# Replacements in a nanobody modelled against a RecO domain protein

An arginine on one of the target's helices meets all three binding loops of the starting nanobody. The target is a DNA replication/recombination mediator RecO N-terminal domain-containing protein from the Parcubacteria group. Every structure and outcome here is computed, not measured.

Target sequence: MYQKYHTEALVLGNREMSEADRVIVLFTRDFGLVRARASSIRKEHSKMRYSVQDYSRANVSLVKGKRGWRLAGAAALKSASGDRKCIGVFARIAELTVRLVHGEEKNDYLFAVLAEAHDALMREHVEASATIEIVCVARVLYALGYISTEALETALFTHTAYEREHVLEAETMRDKLLSSINKAIAETHL

Starting nanobody: QVQLQESGGGLVQPGGSLRLSCAASGFDFSLYAMYWVRQAPGEGREWVSVISWYLGITYYADSVKGRFTIARDNVKNTLYLLMDSLKSDDTAVYYCAASYKNSYDIEEYQHWGQGTQVTVSS

Predicted complex (target, then binder):
């Protein structure tokens, strides 16, 4: 009997391997970024497919075998629902995260950054989405060690919230945030 | 089928300007780093410029910095190179290239165009 692991996760992508198999890219609360295989032939696995659609939040059950992770169960917590532009913003953040995260190491700060950005983007007006993207990307790069906060002189990296006051603060330092992001992108080979 | 097709090359006098275009199809252009690479007669290939997929961050070889501008249009799936203050040393075949990961190693680029000739001569 294989040990099952349970964790909340953000679905960062789905890759069809064959008509029968998929790889689901999950940013998990407990295990970092995980690429889990899912068989799509069985009826039970087909129903799971609706719970792990792109950019959803879900509770997942995982089994770790010799050939890596397999998805054993899923229950959707929140699907991507909102303005198409805001979903597109989260999709870009997800792609960046998938490219930058190289291990399965737990990272509570990074999970909260992504989960709270997801919440904000799925509820926010279009005009706020650009600033939320900038803050989220800066926080991702900071969490992975690509941005130093010494020159920025802000509390934005001490928390993961995207409230109105945090968005307004980010607006006042937009050029500094973008400059730090641009420098980090240069150094990551993105 | 993946395709990169350059255009806009030609004959220009020193100090002149040209705008190269590269039309892309058959892959998700918006997810790729895009490159200009040139090859002068009798020379190896020389990396010229890159524009990243995220935020369109640009880098240039020292030999062209301040004179060339790379840009991308993800709606039209088109890459551009605006070349100003052209010199005879800029004479080359200019290639468009794409890679999923950023790299300065030309051998790692996944998709290549056929090239367009730029000749700078009085």
């Amino acid at each position: 009997m294989y040990q099952k692991y349970h964790t909340e996760a953000l679905v960062l992508g789905n890759r069809e391997m064959s008509e029968a198999d998929r790889v689901i890219v999950l940013f998990t609360r407990d295990f970092g970024l995980v690429r889990a295989r899912a068989s799509s032939i069985r009826k039970e696995h087909s129903k799971m497919r609706y719970s792990v659609q792109d950019y959803s939040r879900a509770n997942v059950s995982l089994v770790k075998g010799k050939r890596g992770w397999r998805l054993a169960g899923a229950a959707a917590l929140k699907s991507a629902s909102g303005d198409r532009k805001c979903i597109g913003v989260f999709a870009r953040i997800a792609e960046l995260t998938v490219r930058l995260v190289h291990g399965e190491e737990k990272n509570d700060y990074l999970f909260a950054v992504l989960a709270e950005a997801h919440d904000a983007l799925m509820r926010e007006h279009v005009e706020a989405s650009a600033t939320i993207e900038i803050v989220c990307v800066a926080r991702v790069l900071y969490a992975l060690g690509y941005i130093s906060t010494e020159a920025l002189e802000t509390a934005l990296f001490t928390h993961t919230a995207y409230e109105r006051e945090h968005v307004l603060e980010a607006e006042t330092m937009r050029d500094k945030l973008l400059s730090s992001i641009n420098k980090a992108i240069a150094e990551t080979h993105l | 089928q993946v395709q990169l097709q350059e255009s806009g090359g030609g004959l220009v006098q020193p100090g002149g300007s040209l705008r190269l275009s590269c039309a892309a199809s058959g892959f998700d252009f918006s997810l790729y780093a895009m490159y200009w690479v040139r090859q002068a007669p009798g020379e190896g290939r020389e990396w010229v410029s890159v524009i990243s997929w995220y935020l369109g961050i640009t880098y240039y070889a020292d030999s062209v910095k301040g004179r060339f501008t790379i840009a991308r249009d993800n709606v039209k799936n088109t890459l551009y190179l605006l070349m100003d203050s052209l010199k005879s040393d800029d004479t080359a075949v200019y290639y468009c290239a794409a890679s999923y990961k950023n790299s300065y190693d030309i051998e790692e680029y996944q998709h290549w165009g056929q090239g367009t000739q730029v000749t700078v001569s009085s």

Numbering is sequential along each chain, not by an antibody scheme. The target's arginine, R99, lies against binder W53 (CDR2) and Y100 (CDR3), and hydrogen-bonds to the backbones of binder L31 (CDR1) and Y100.

## Trial 1: Y54R

Binder Y54, in CDR2, rests against target R92, L96 and V137 and hydrogen-bonds to E133. Does Y54R enhance predicted affinity over the start?

No, it greatly diminishes it, and the variant cannot be placed reliably. A positive charge probably suits neither the hydrophobic patch nor target R92. The start remains the best design so far.

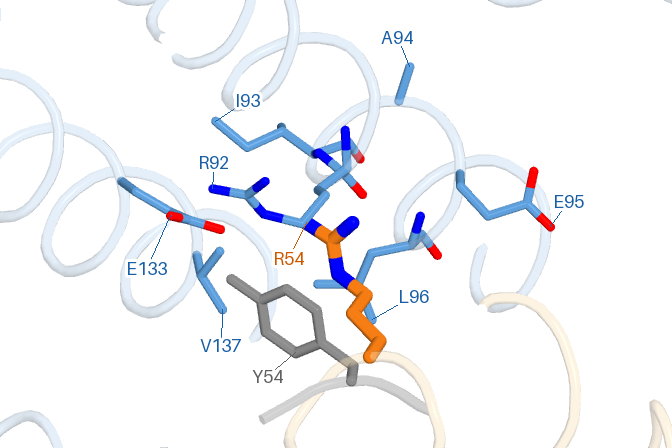
Y54R overlaid on the earlier pose near target R92, L96, E133 and V137, with the old side chain gray, the new one orange and target residues blue. In every panel, a dashed line is a polar contact in that particular model; only those that persist from model to model count as bonds in the text.

## Trial 2: L31F and A33N

In CDR1, L31 offers only its backbone bond to target R99, and A33 makes no steady contact. Do L31F and A33N make this a weaker binder?

No, a stronger one in the prediction, and both carry forward. F31 keeps the bond and lies against target A91 and E95, while N33 grazes L190, the target's last residue. These gains may outweigh contacts lost by binder Y59 and N102, though this trial cannot apportion credit.

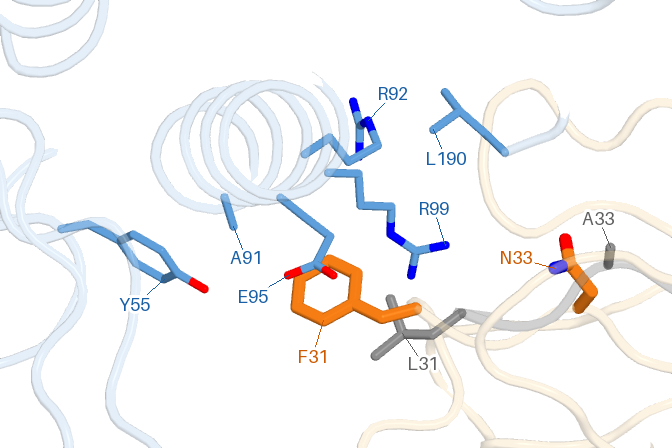
L31F and A33N with target A91, E95, R99 and L190.

## Trial 3: F31D

Binder F31 now covers target A91 and E95. Is the F31D variant expected to bind worse?

Yes, far worse, with no dependable pose. Aspartate removes the ring and probably brings a negative charge too near target E95.

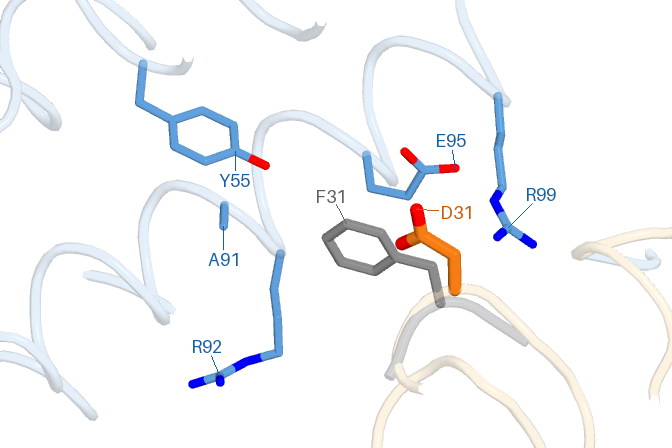
F31D overlaid on the earlier pose, beside target A91, R92 and E95.

## Trial 4: L55M

L55, in CDR2, brushes target I181 and N182. How does L55M change predicted binding?

It leaves binding about as is, so L55 stays. Methionine also reaches target L178, but all its contacts are light, and binder F31 loses target A91. One flexible hydrophobic side chain seems to stand in for another.

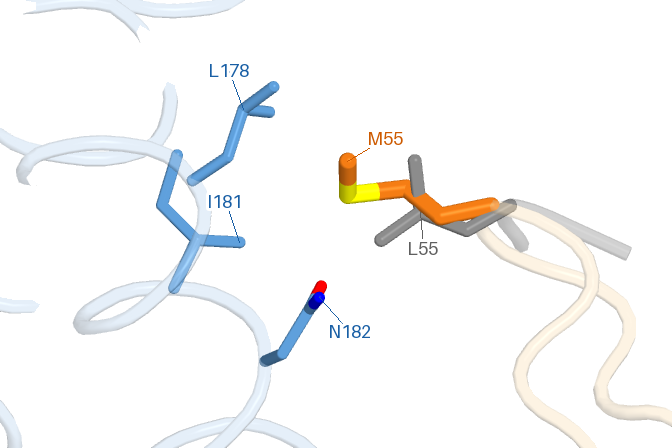
L55M with target L178, I181 and N182.

## Trial 5: F31Y, Y54L and K101R

Binder F31 touches target A91 and E95. Binder Y54 meets target R92, L96, V137 and I185 and bonds to E133, while K101 in CDR3 grazes target H189. Do F31Y, Y54L and K101R enhance predicted affinity?

Yes, greatly, and all three carry forward. Y31 lies against target R92 and E95, L54 retains target L96, V137 and I185, and R101 skims target T188 and H189. Binder W53 gains target R92 and L190, and binder L55 gains target E133. Leucine may fit the hydrophobic patch better and let its neighbours settle, but no replacement is isolated here.

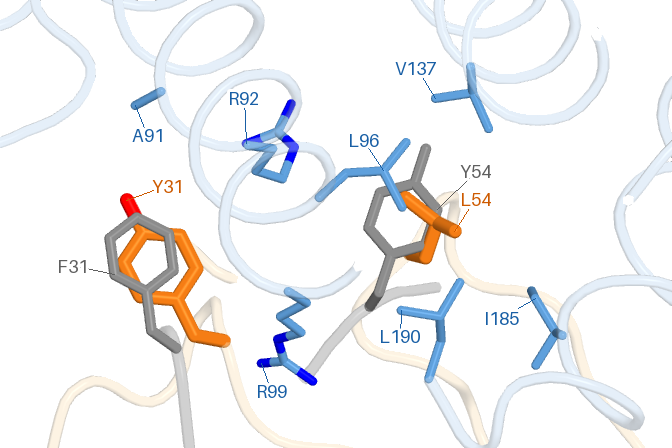
Y54L and F31Y with target R92, L96, V137 and I185.

## Trial 6: I57P, Y59R and R101K

In CDR2, I57 and Y59 both touch target N182, Y59 with a hydrogen bond. Binder R101 skims target T188 and H189. Do I57P, Y59R and R101K weaken predicted binding?

Yes, severely, and no reliable pose emerges. Proline might distort CDR2, or arginine might forfeit the bond to target N182, but the causes cannot be separated.

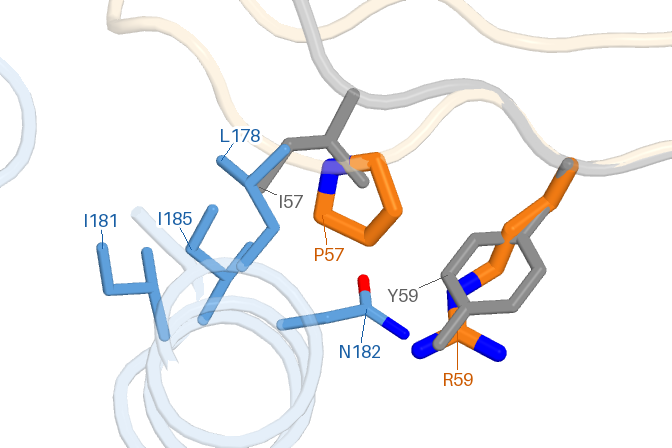
I57P and Y59R overlaid on the earlier pose, near target I181, N182 and I185.

## Trial 7: L55I and Y100E

Binder L55 now nestles among target E133, I134, V137 and I181. Binder Y100 lies against target R99 and hydrogen-bonds to it and to E95. Is the variant with L55I and Y100E expected to bind worse?

Yes, far worse. I55 loses target I134 and V137, and E100 keeps only the backbone bond to target R99. Isoleucine's different branching and the loss of the tyrosine could both contribute.

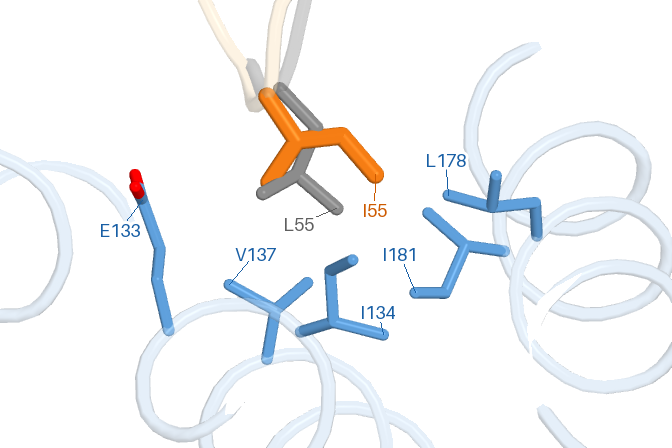
L55I with target E133, I134, V137 and I181.

## Trial 8: N33S and I57L

Binder N33 now hydrogen-bonds to the backbone of target L190, and binder I57 touches target N182. What do N33S and I57L do to predicted binding?

They leave it much the same, and neither is kept. S33 only grazes target L190, L57 still meets target N182, and binder L54 gains contact with L190, perhaps offsetting the lost bond.

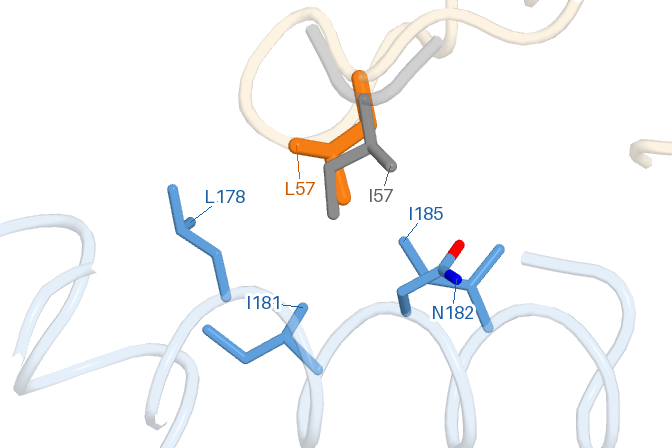
I57L with target L178, I181, N182 and I185.

## Trial 9: N33A

Binder N33 retains its bond to the backbone of target L190. Does N33A enhance predicted affinity over the best design so far?

No, it diminishes it. Alanine makes no lasting contact, which suggests that a polar side chain reaching the target's last residue is useful.

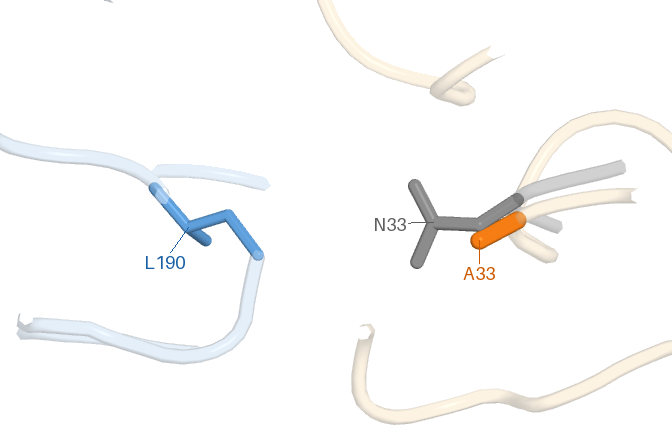
N33A with target L190.

## Trial 10: W53Q and N102S

Binder W53 spans target R92, E95, L96, R99 and L190, bonding to the L190 backbone. In CDR3, N102 rests on target H189 and pairs with it backbone to backbone. Do W53Q and N102S make a weaker binder?

Yes, far weaker by prediction, with no trustworthy pose. Glutamine probably cannot replace the broad indole ring, though N102S may share the blame.

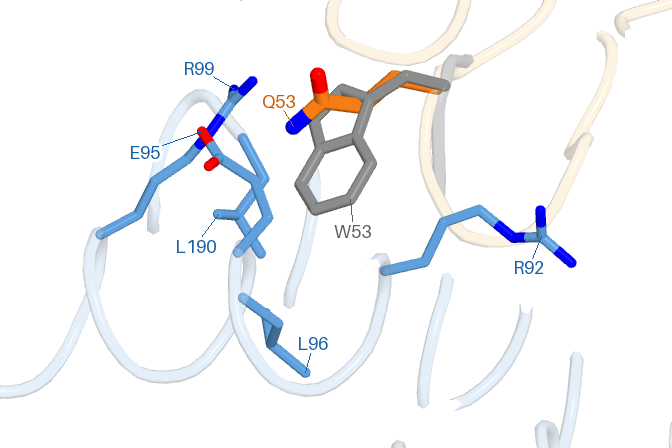
W53Q overlaid on the earlier pose, among target R92, E95, L96, R99 and L190.

## Trial 11: S52G and N102D

S52, in CDR2, lightly touches target I185, while binder N102 pairs with target H189. Is the variant with S52G and N102D expected to bind worse?

Yes, much worse, and its placement is uncertain. Glycine may loosen CDR2, or aspartate may be repelled by the target's nearby terminal carboxylate.

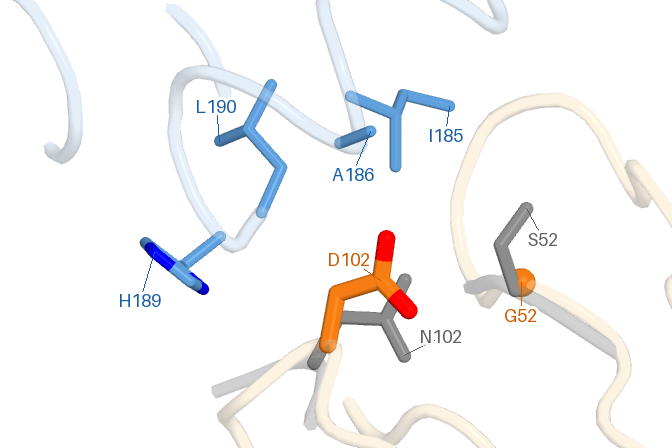
N102D and S52G overlaid on the earlier pose, near target I185, H189 and L190.

## Trial 12: L55F and Y100E

Binder L55 contacts target E133, I134, V137 and I181, and binder Y100 bridges target E95 and R99. How do L55F and Y100E change predicted binding?

They erode it sharply. F55 keeps leucine's partners, although binder W53 and L54 lose their packing against target L190 and I185, respectively. E100 puts a negative charge near target E95, a likely source of repulsion.

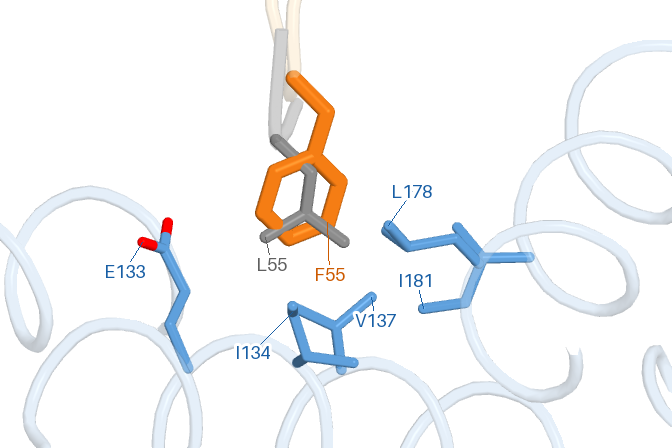
L55F with target E133, I134, V137 and I181.

## Trial 13: I57P and Y100E

Binder I57 leans on target N182, and binder Y100 bonds to target E95 and R99. Do I57P and Y100E enhance predicted affinity?

No, it falls steeply. P57 still touches target N182, but E100 retains only its backbone bond. Binder N33 loses its bond to target L190, and binder N102 its packing against target H189. All three variants with Y100E fare badly, which implicates glutamate without isolating it.

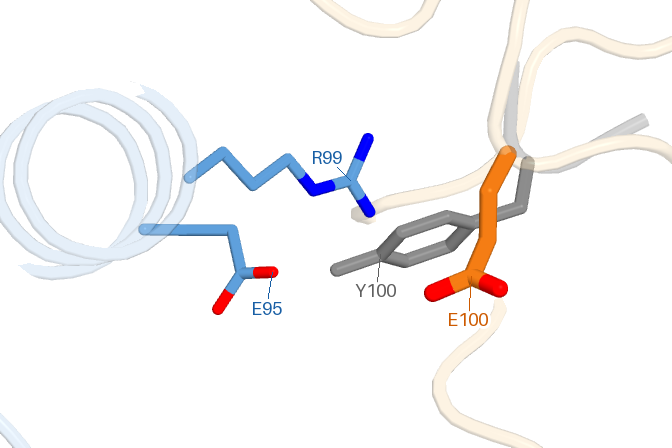
Y100E with target E95 and R99.

## Trial 14: L55G, Y100I and N102D

Binder L55 sits by target I134, V137 and I181, while in CDR3, Y100 and N102 hold target E95, R99 and H189. Do L55G, Y100I and N102D weaken modelled binding?

Yes, drastically, leaving no credible pose. Removing a hydrophobic side chain, losing tyrosine's hydrogen bonds and adding a charge could each contribute.

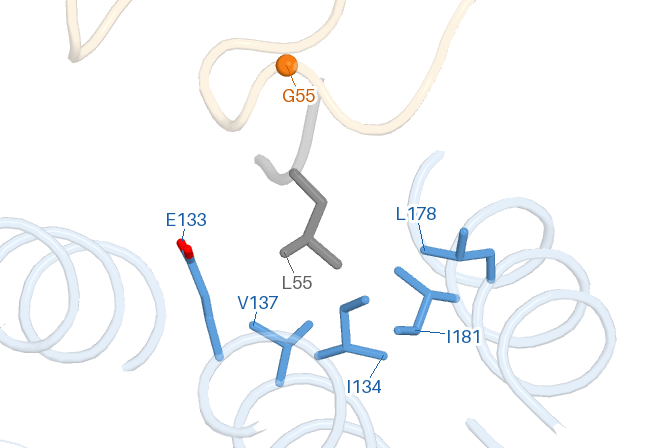
L55G overlaid on the earlier pose, near target E133, I134, V137 and I181.

## Trial 15: Y31F

Binder Y31 lies against target R92 and E95, its backbone bonded to R99. Is the Y31F variant expected to bind worse?

No, better, and it becomes the best design so far. F31 adds target A91, and binder N102 gains a backbone pairing with target L190. Binder Y100 loses its side-chain bond to target R99, and N102 some contact with target H189. Without the hydroxyl, the ring probably sits more comfortably against the target's nonpolar A91.

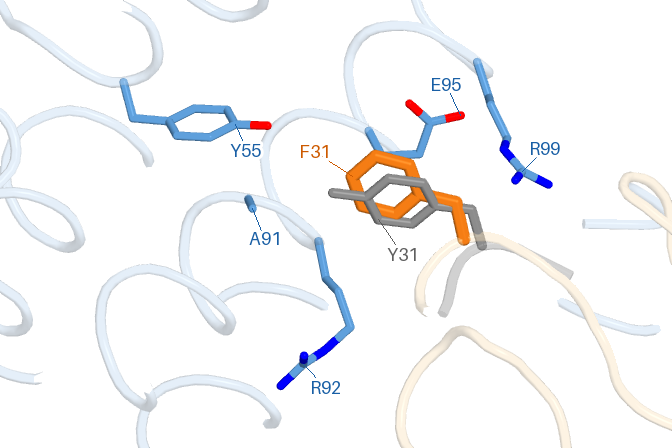
Y31F with target Y55, A91, R92, E95 and R99.

## Trial 16: F31Y and L54T

Binder F31 covers target A91, R92 and E95, and binder L54 meets target L96, V137 and I185. What do F31Y and L54T do to predicted binding?

They erode it heavily. Y31 loses target A91, and T54 loses target L96. F31Y alone would merely undo the previous gain, so the larger drop suggests that threonine is too short or polar for this patch.

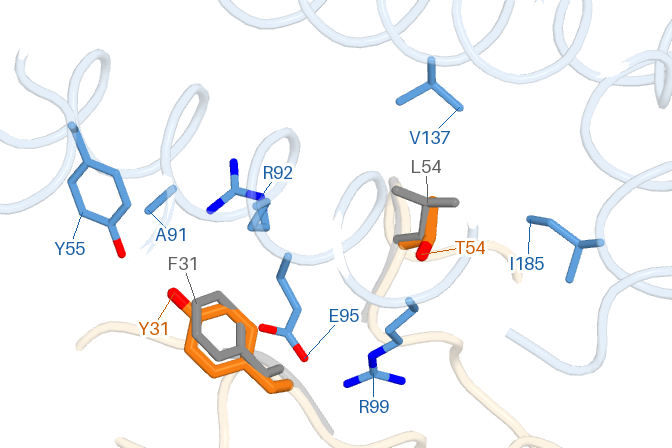
F31Y and L54T with target A91, R92, E95, V137 and I185.

## Trial 17: F31L

The ring of binder F31 spans target A91, R92 and E95. Does F31L enhance predicted affinity?

No, it lowers it. L31 keeps the backbone bond but misses target A91, and binder W53 loses its packing against target L190. Leucine seems too small to cover the same surface.

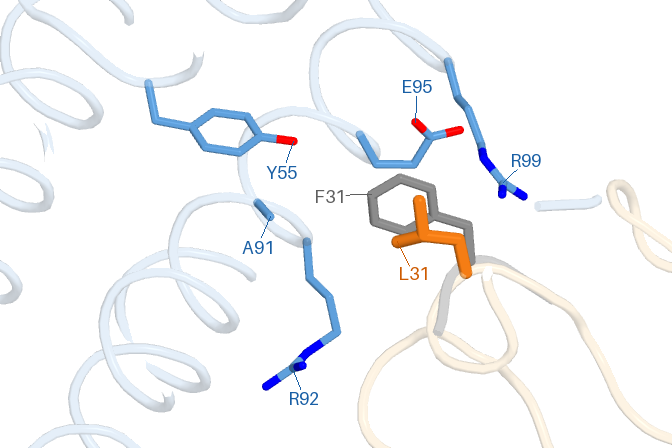
F31L with target A91, R92, E95 and R99.

## What does this target want from a binder?

The best design overall comes from trial 15. It carries L31F, A33N, Y54L and K101R, and is predicted to bind far better than the start, with a confidently modelled interface.

Final sequence: QVQLQESGGGLVQPGGSLRLSCAASGFDFSFYNMYWVRQAPGEGREWVSVISWLLGITYYADSVKGRFTIARDNVKNTLYLLMDSLKSDDTAVYYCAASYRNSYDIEEYQHWGQGTQVTVSS

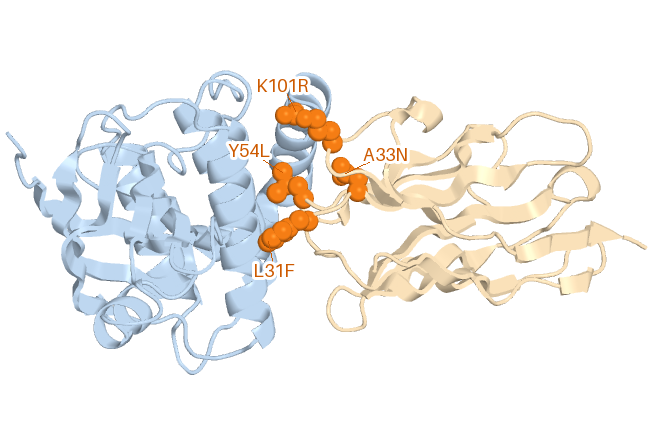
The final complex, with the target pale blue, the binder pale orange and side chains that differ from the start as orange spheres.

The predictions favor aromatic side chains along the target helix from A91 to R99. At binder position 31, phenylalanine does better than tyrosine or leucine. Binder W53 and Y100 also appear central, though they are only ever replaced alongside other residues.

In CDR2, the favored design has leucines at 54 and 55 against the target's hydrophobic L96, I134, V137, I181 and I185. Methionine at binder position 55 and leucine at 57 seem tolerated where tried. At the target's tail, the predictions favor hydrogen bonds to the backbone of H189 and L190, supplied by binder N33 and the backbone of binder N102. The value of binder R101 remains unresolved.

The predictions disfavor aspartate at binder position 31, alanine at 33, and arginine or threonine at 54. On the weaker evidence of combined replacements, they also disfavor proline at 57 and acidic side chains at 100 and 102.